Biochemist: We start with a nanobody against a plasmid stabilization protein from Collinsella.

The target sequence is: MAYRVYFANSVLDFIDEHVTSERVFERIEAYRELLESYPYLGAAYDPEYAAAQPPIPCRRLPIPDTPFTMYYAVDDEAQAVNVFYLDFSAANPRYRFRYLD

The starting nanobody is: QVQLVESGGGLVQAGGSLRLSCAASGFTISTISMYWYRQAPGKEREWVAAINPDGSSTRYADSVKGRFTISRDNAKNTVYLQMNSLKPEDTAVYYCNVILVTSPTTVEDYWGQGTQVTVSA

Predicted starting complex, target first:
Amino acid sequence: MAYRVYFANSVLDFIDEHVTSERVFERIEAYRELLESYPYLGAAYDPEYAAAQPPIPCRRLPIPDTPFTMYYAVDDEAQAVNVFYLDFSAANPRYRFRYLD
Amino acid sequence: QVQLVESGGGLVQAGGSLRLSCAASGFTISTISMYWYRQAPGKEREWVAAINPDGSSTRYADSVKGRFTISRDNAKNTVYLQMNSLKPEDTAVYYCNVILVTSPTTVEDYWGQGTQVTVSA
Repeated sequence: MAYRVYFANSVLDFIDEHVTSERVFERIEAYRELLESYPYLGAAYDPEYAAAQPPIPCRRLPIPDTPFTMYYAVDDEAQAVNVFYLDFSAANPRYRFRYLD
Repeated sequence: QVQLVESGGGLVQAGGSLRLSCAASGFTISTISMYWYRQAPGKEREWVAAINPDGSSTRYADSVKGRFTISRDNAKNTVYLQMNSLKPEDTAVYYCNVILVTSPTTVEDYWGQGTQVTVSA
């Protein structure tokens, strides 16, 4: 069963602002597509990581050959994946999850 | 053993055509998106084209749009890149690429060894 994978509007805004390479954009799309069949591919976000608490339980997936990490929530009842946050993998955790909606 | 083998490269004059092939073994391409990339000397590897599993969706880099066509023959486990109206700036090593989920939490990025395309003025 394939999941519907969608990007939050704030993630689309992040992509418009920070993703300037066709190569990087296509790598992001390739991994979004993988999540349709493999929604649990990323690692569960450590709920004990005090420096950066997510707004909801989530998973993280660093995207190989890009500077970015995807953060997403899986809704098994809806068979959907919400990619609600995208950020530089090297970004300071104290600012993580600061542009949500 | 997963393997991708590109072929069909060569020397061609500007305005000419070439058809590249990527033969896959060790997995079945029918359920997986496949990609072409290229790398010119001294430059970063760049994305060229993508095709979804059933071939209904194809995407191209702006620099090749209208000139290159990606296709697949799932029965032959092979992906193609038809390159028309070739320009000297298309000179590069062309690579086939696939991203495979090899365990519940593991993704492997596979690349062929590449095939050289040289376009003379």

How does it sit?

Structural biologist: All structures and binding changes here are computed, with no measurement to confirm them. Numbering runs sequentially along each chain. The binder's CDR3 residues I99, V101 and V107 cover a hydrophobic target patch of Y31, L34, Y38 and L41. Along the target helix, binder W47 rests against R23 and E26, while binder S33, R59 and D109 make polar contacts.

Biochemist: Binder S33, in CDR1, hydrogen-bonds to target E33. True or false: S33I is predicted to weaken binding.

Structural biologist: True, by a lot. No reliable pose emerges, perhaps because isoleucine adds bulk and cannot make that bond.

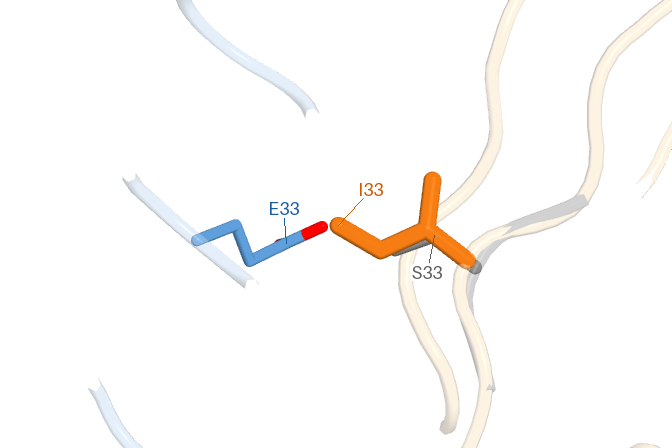
S33I is overlaid on the earlier pose near target E33, with the old side chain gray, the new one orange and target residues blue. Dashes in these pictures mark polar contacts in a single prediction; the text goes by what most predictions agree on, which may be fewer bonds.

Biochemist: Binder T105, in CDR3, grazes target L41. Is predicted binding worse or better with T105W?

Structural biologist: Far worse, with no dependable placement. The indole may be too large for this edge of the interface.

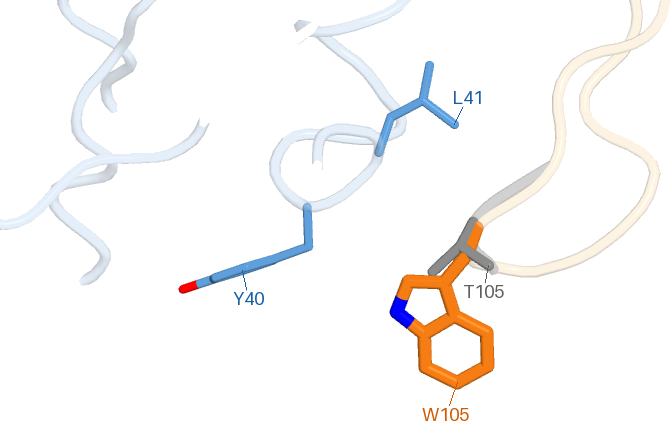
T105W is overlaid on the earlier pose near target Y40 and L41.

Biochemist: Binder V101 sits against target Y38 and L41. What is the expected outcome of V101F?

Structural biologist: Probably much weaker binding. The pose becomes uncertain, suggesting that a ring overfills valine's space.

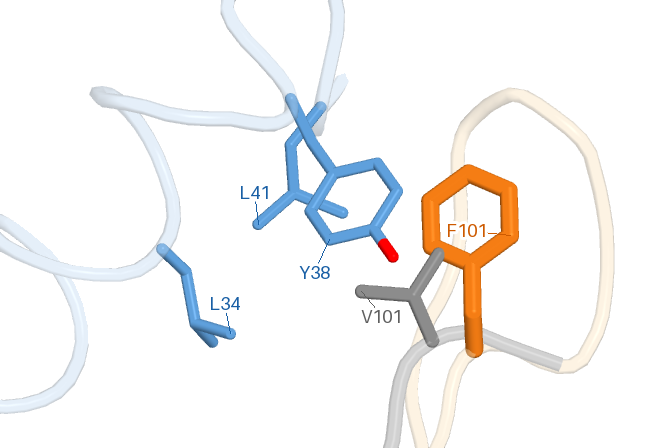
V101F is shown with target L34, Y38 and L41.

Biochemist: Binder I99 contacts target Y31 and L34, and binder V107 contacts Y31 and L41. True or false: I99V with V107F lowers predicted binding.

Structural biologist: True, sharply, leaving no trustworthy pose. Lost packing at 99 or crowding at 107 could be responsible, but this variant cannot separate them.

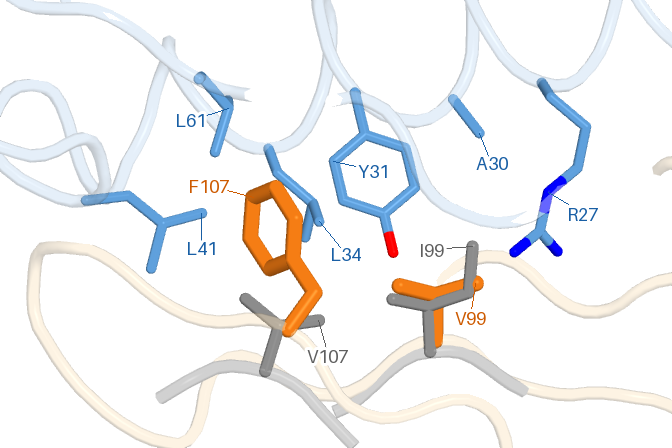
I99V and V107F are overlaid on the earlier pose near target Y31, L34 and L41.

Biochemist: Back at binder V101, against target Y38 and L41, is modelled binding worse or better with V101Y?

Structural biologist: Far worse, without a clear pose. As with phenylalanine, size is the likely problem.

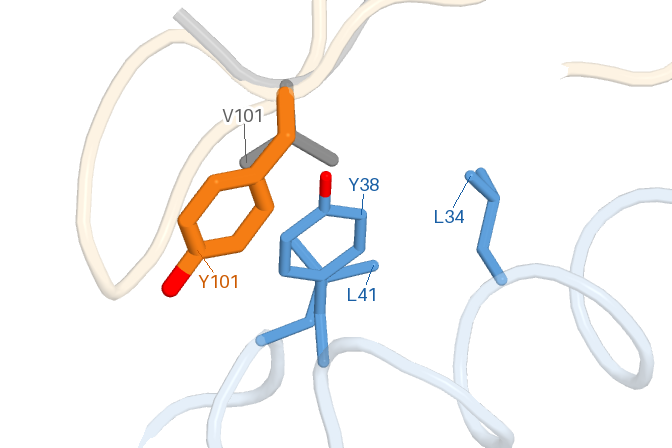
V101Y is shown with target L34, Y38 and L41.

Biochemist: Binder I32, in CDR1, has no consistent target contact. What is the expected outcome of I32N?

Structural biologist: Probably improved binding, and this variant becomes the running best. Asparagine makes no consistent contact either, so the contacts don't explain the gain.

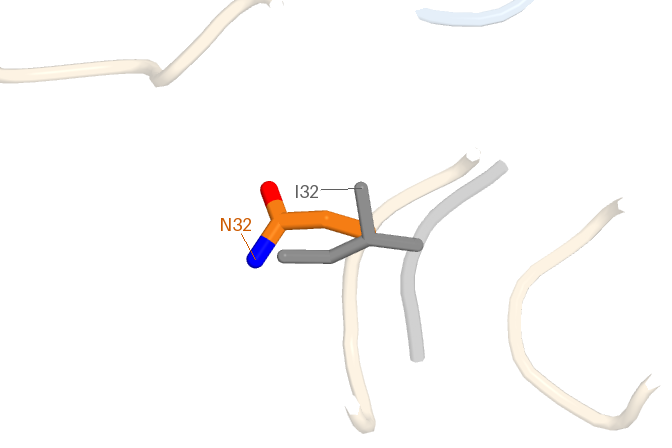
I32N is shown with no target residue near enough to draw.

Biochemist: Binder L100, in CDR3, also lacks a lasting target contact. True or false: with L100I, predicted binding falls below the running best.

Structural biologist: False; it is about the same, so leucine stays. I100 doesn't engage the target either, and binder I99 loses its contact with target L34 at no apparent cost.

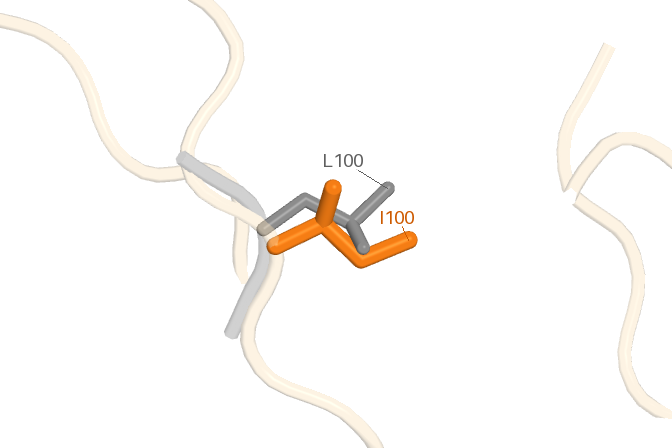
L100I is shown with no target residue in drawing range.

Biochemist: Binder S103, in CDR3, brushes target L41. Is predicted binding worse or better with S103I?

Structural biologist: Far worse, with no credible pose. So light a contact hardly explains that; the loop may need a small or polar residue here.

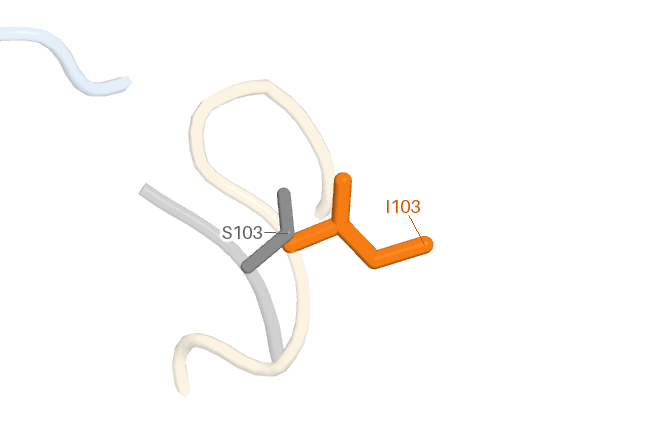
S103I is overlaid on the earlier pose, with no target residue close enough to draw.

Biochemist: Binder V107 leans on target Y31 and L41, while binder L100 has no regular partner. What is the expected outcome of L100I with V107A?

Structural biologist: Probably improved binding, and both join I32N in the running best. A107 only skims Y31 and L41, and I100 still has no partner. Since L100I alone changes little, V107A seems to matter, by itself or in combination. A smaller side chain may let the loop settle better.

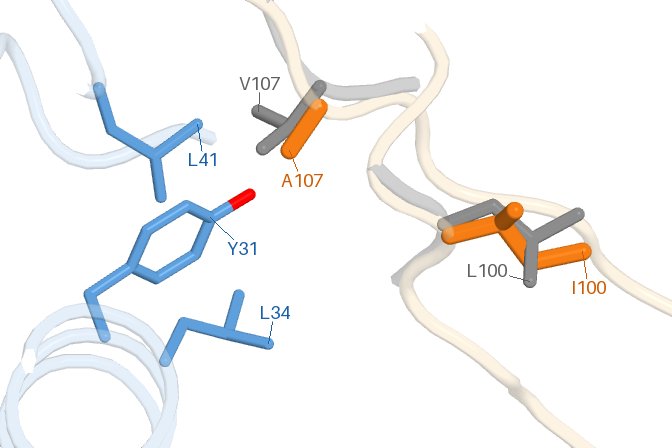
L100I and V107A are shown with target Y31, L34 and L41.

Biochemist: Binder N97, at the base of CDR3, just reaches target R27. True or false: N97V is predicted to bind less well than the running best.

Structural biologist: True, far less well, and its placement is unreliable. The polar amide may support the loop or suit the nearby arginine, as valine cannot.

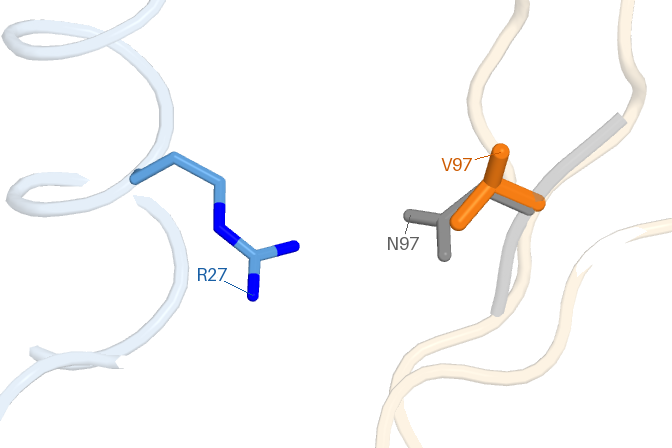
N97V is overlaid on the earlier pose near target R27.

Biochemist: Binder V101 still meets target Y38 and L41. Is computed binding worse or better with V101W?

Structural biologist: Far worse, with no convincing pose. That all three aromatics fare badly points to limited room.

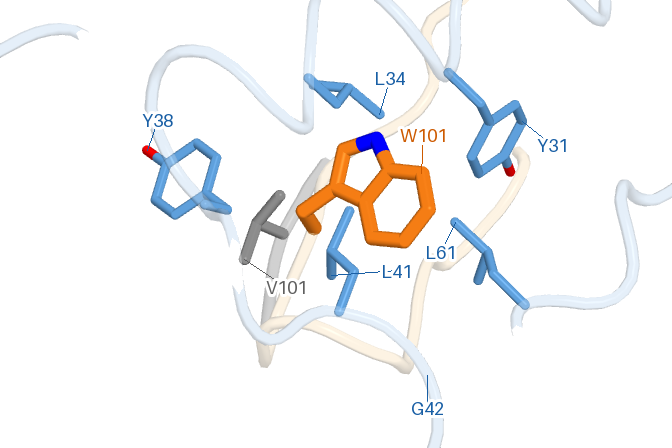
V101W is overlaid on the earlier pose near target Y31, L34, Y38 and L41.

Biochemist: Binder R59, in CDR2, forms a salt bridge with target E26. What is the expected outcome of R59I?

Structural biologist: Probably greatly diminished binding. No firm pose appears, plausibly because isoleucine has neither the charge nor the reach to pair with that glutamate.

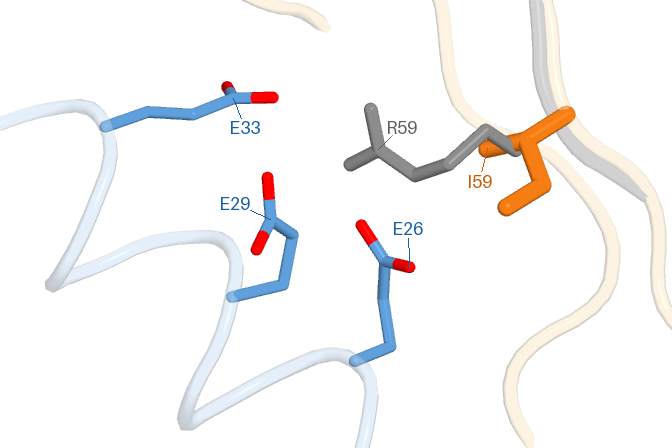
R59I is overlaid on the earlier pose near target E26, E29 and E33.

Biochemist: Return to binder S33 and its hydrogen bond to target E33. True or false: S33R weakens predicted binding.

Structural biologist: True, greatly. Yet arginine packs against E33 and forms a salt bridge with it, and binder R45 gains a backbone hydrogen bond to target R23. Those contacts don't explain the loss, though this result and S33I together suggest that the position needs to stay small.

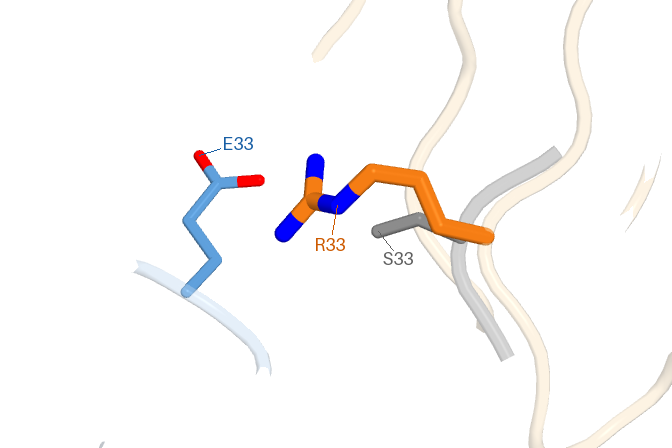
S33R is shown with target E33.

Biochemist: Binder I99 nestles against target Y31 and L34. Is predicted binding worse or better with I99Y?

Structural biologist: Far worse, and the pose is unresolved. A long, rigid ring probably cannot fit where isoleucine does.

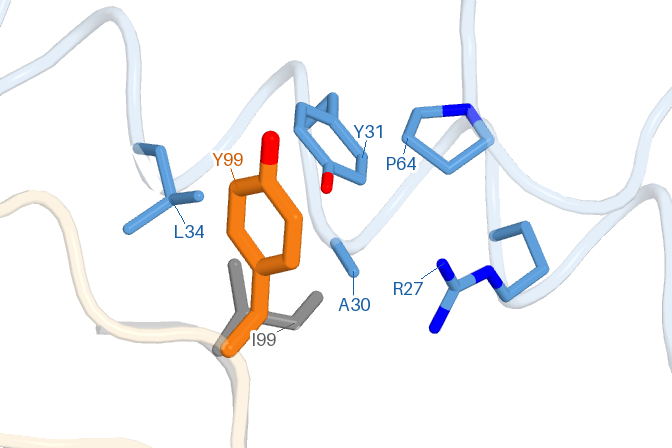
I99Y is overlaid on the earlier pose near target R27, A30, Y31, L34 and P64.

Biochemist: Binder V101 contacts target Y38 and L41, and binder T105 now shares a backbone hydrogen bond with target G42. What is the expected outcome of V101P with T105N?

Structural biologist: Probably diminished binding. N105 keeps the backbone bond, while P101 touches L34 and Y38 and gives up L41. That shift or proline's rigidity may be the cost, but neither mutation is isolated.

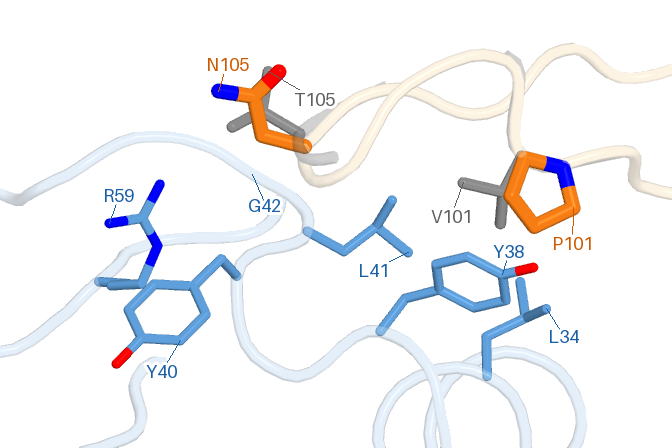
V101P and T105N are shown with target L34, Y38, L41 and G42.

Biochemist: Take binder R59 again, paired with target E26. True or false: R59K is predicted to bind less well than the running best.

Structural biologist: True, by a wide margin, with no reliable pose. Lysine keeps the charge, so arginine's reach or its flat, hydrogen-bonding guanidinium group probably matters too.

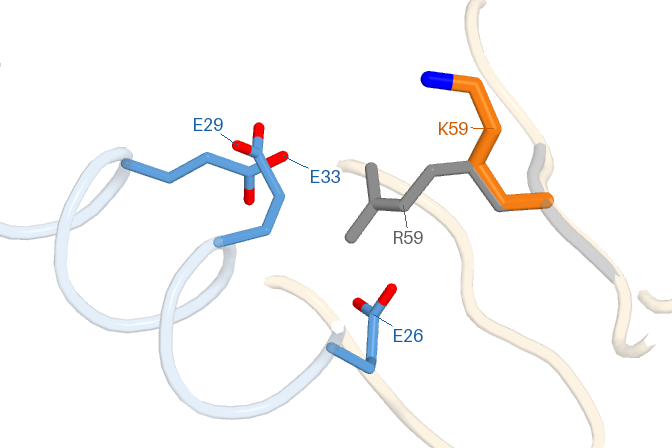
R59K is overlaid on the earlier pose near target E26, E29 and E33.

Biochemist: At binder I99, against target Y31 and L34, is modelled binding worse or better with I99G?

Structural biologist: Far worse, with no dependable placement. Glycine removes the side chain, presumably leaving a gap and loosening the loop.

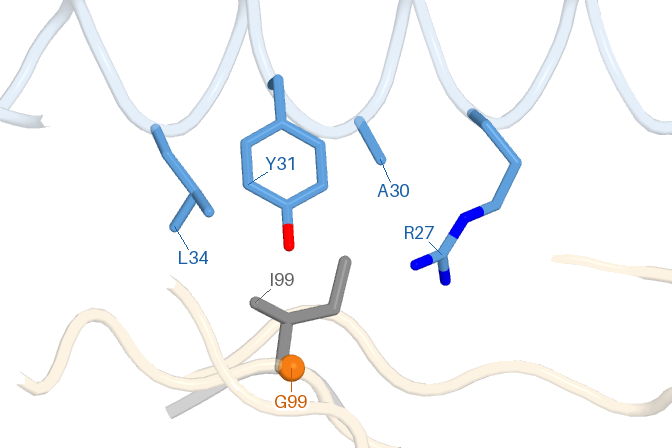
I99G is overlaid on the earlier pose near target R27, A30, Y31 and L34.

Biochemist: Which design is best overall?

Structural biologist: The one carrying I32N, L100I and V107A. It is predicted to bind far better than the start, with a confidently modelled interface.

Its sequence is: QVQLVESGGGLVQAGGSLRLSCAASGFTISTNSMYWYRQAPGKEREWVAAINPDGSSTRYADSVKGRFTISRDNAKNTVYLQMNSLKPEDTAVYYCNVIIVTSPTTAEDYWGQGTQVTVSA

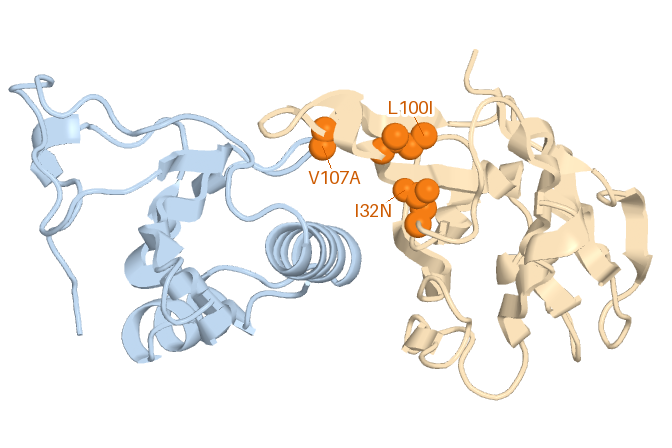
The final complex is shown with the target pale blue, the binder pale orange and the side chains that differ from the start as orange spheres.

Biochemist: What does this target want from a binder?

Structural biologist: The predictions favor medium-sized, branched aliphatic side chains on its hydrophobic patch: binder I99 on target Y31 and L34, and binder V101 on target Y38 and L41. Beside them, they favor a small alanine at binder 107, in company with I100, while binder T105 bonds to target G42 through the backbone.

Along the helix, they favor precise polar partners: the binder's small S33 for target E33, arginine at binder 59 for target E26, and the acidic binder D109 for target R27. Binder Y35, Y37 and W47 supply aromatic packing across target R23, E26 and A30, and binder D62 contacts target E22, though no variant probes those four or D109. Away from the contacts, asparagine is preferred to isoleucine at binder 32.

In the binder, the predictions argue against aromatics at 99 or 101, tryptophan at 105, glycine at 99, bulk at 33, branched hydrophobics at 97 or 103, and even lysine in place of R59.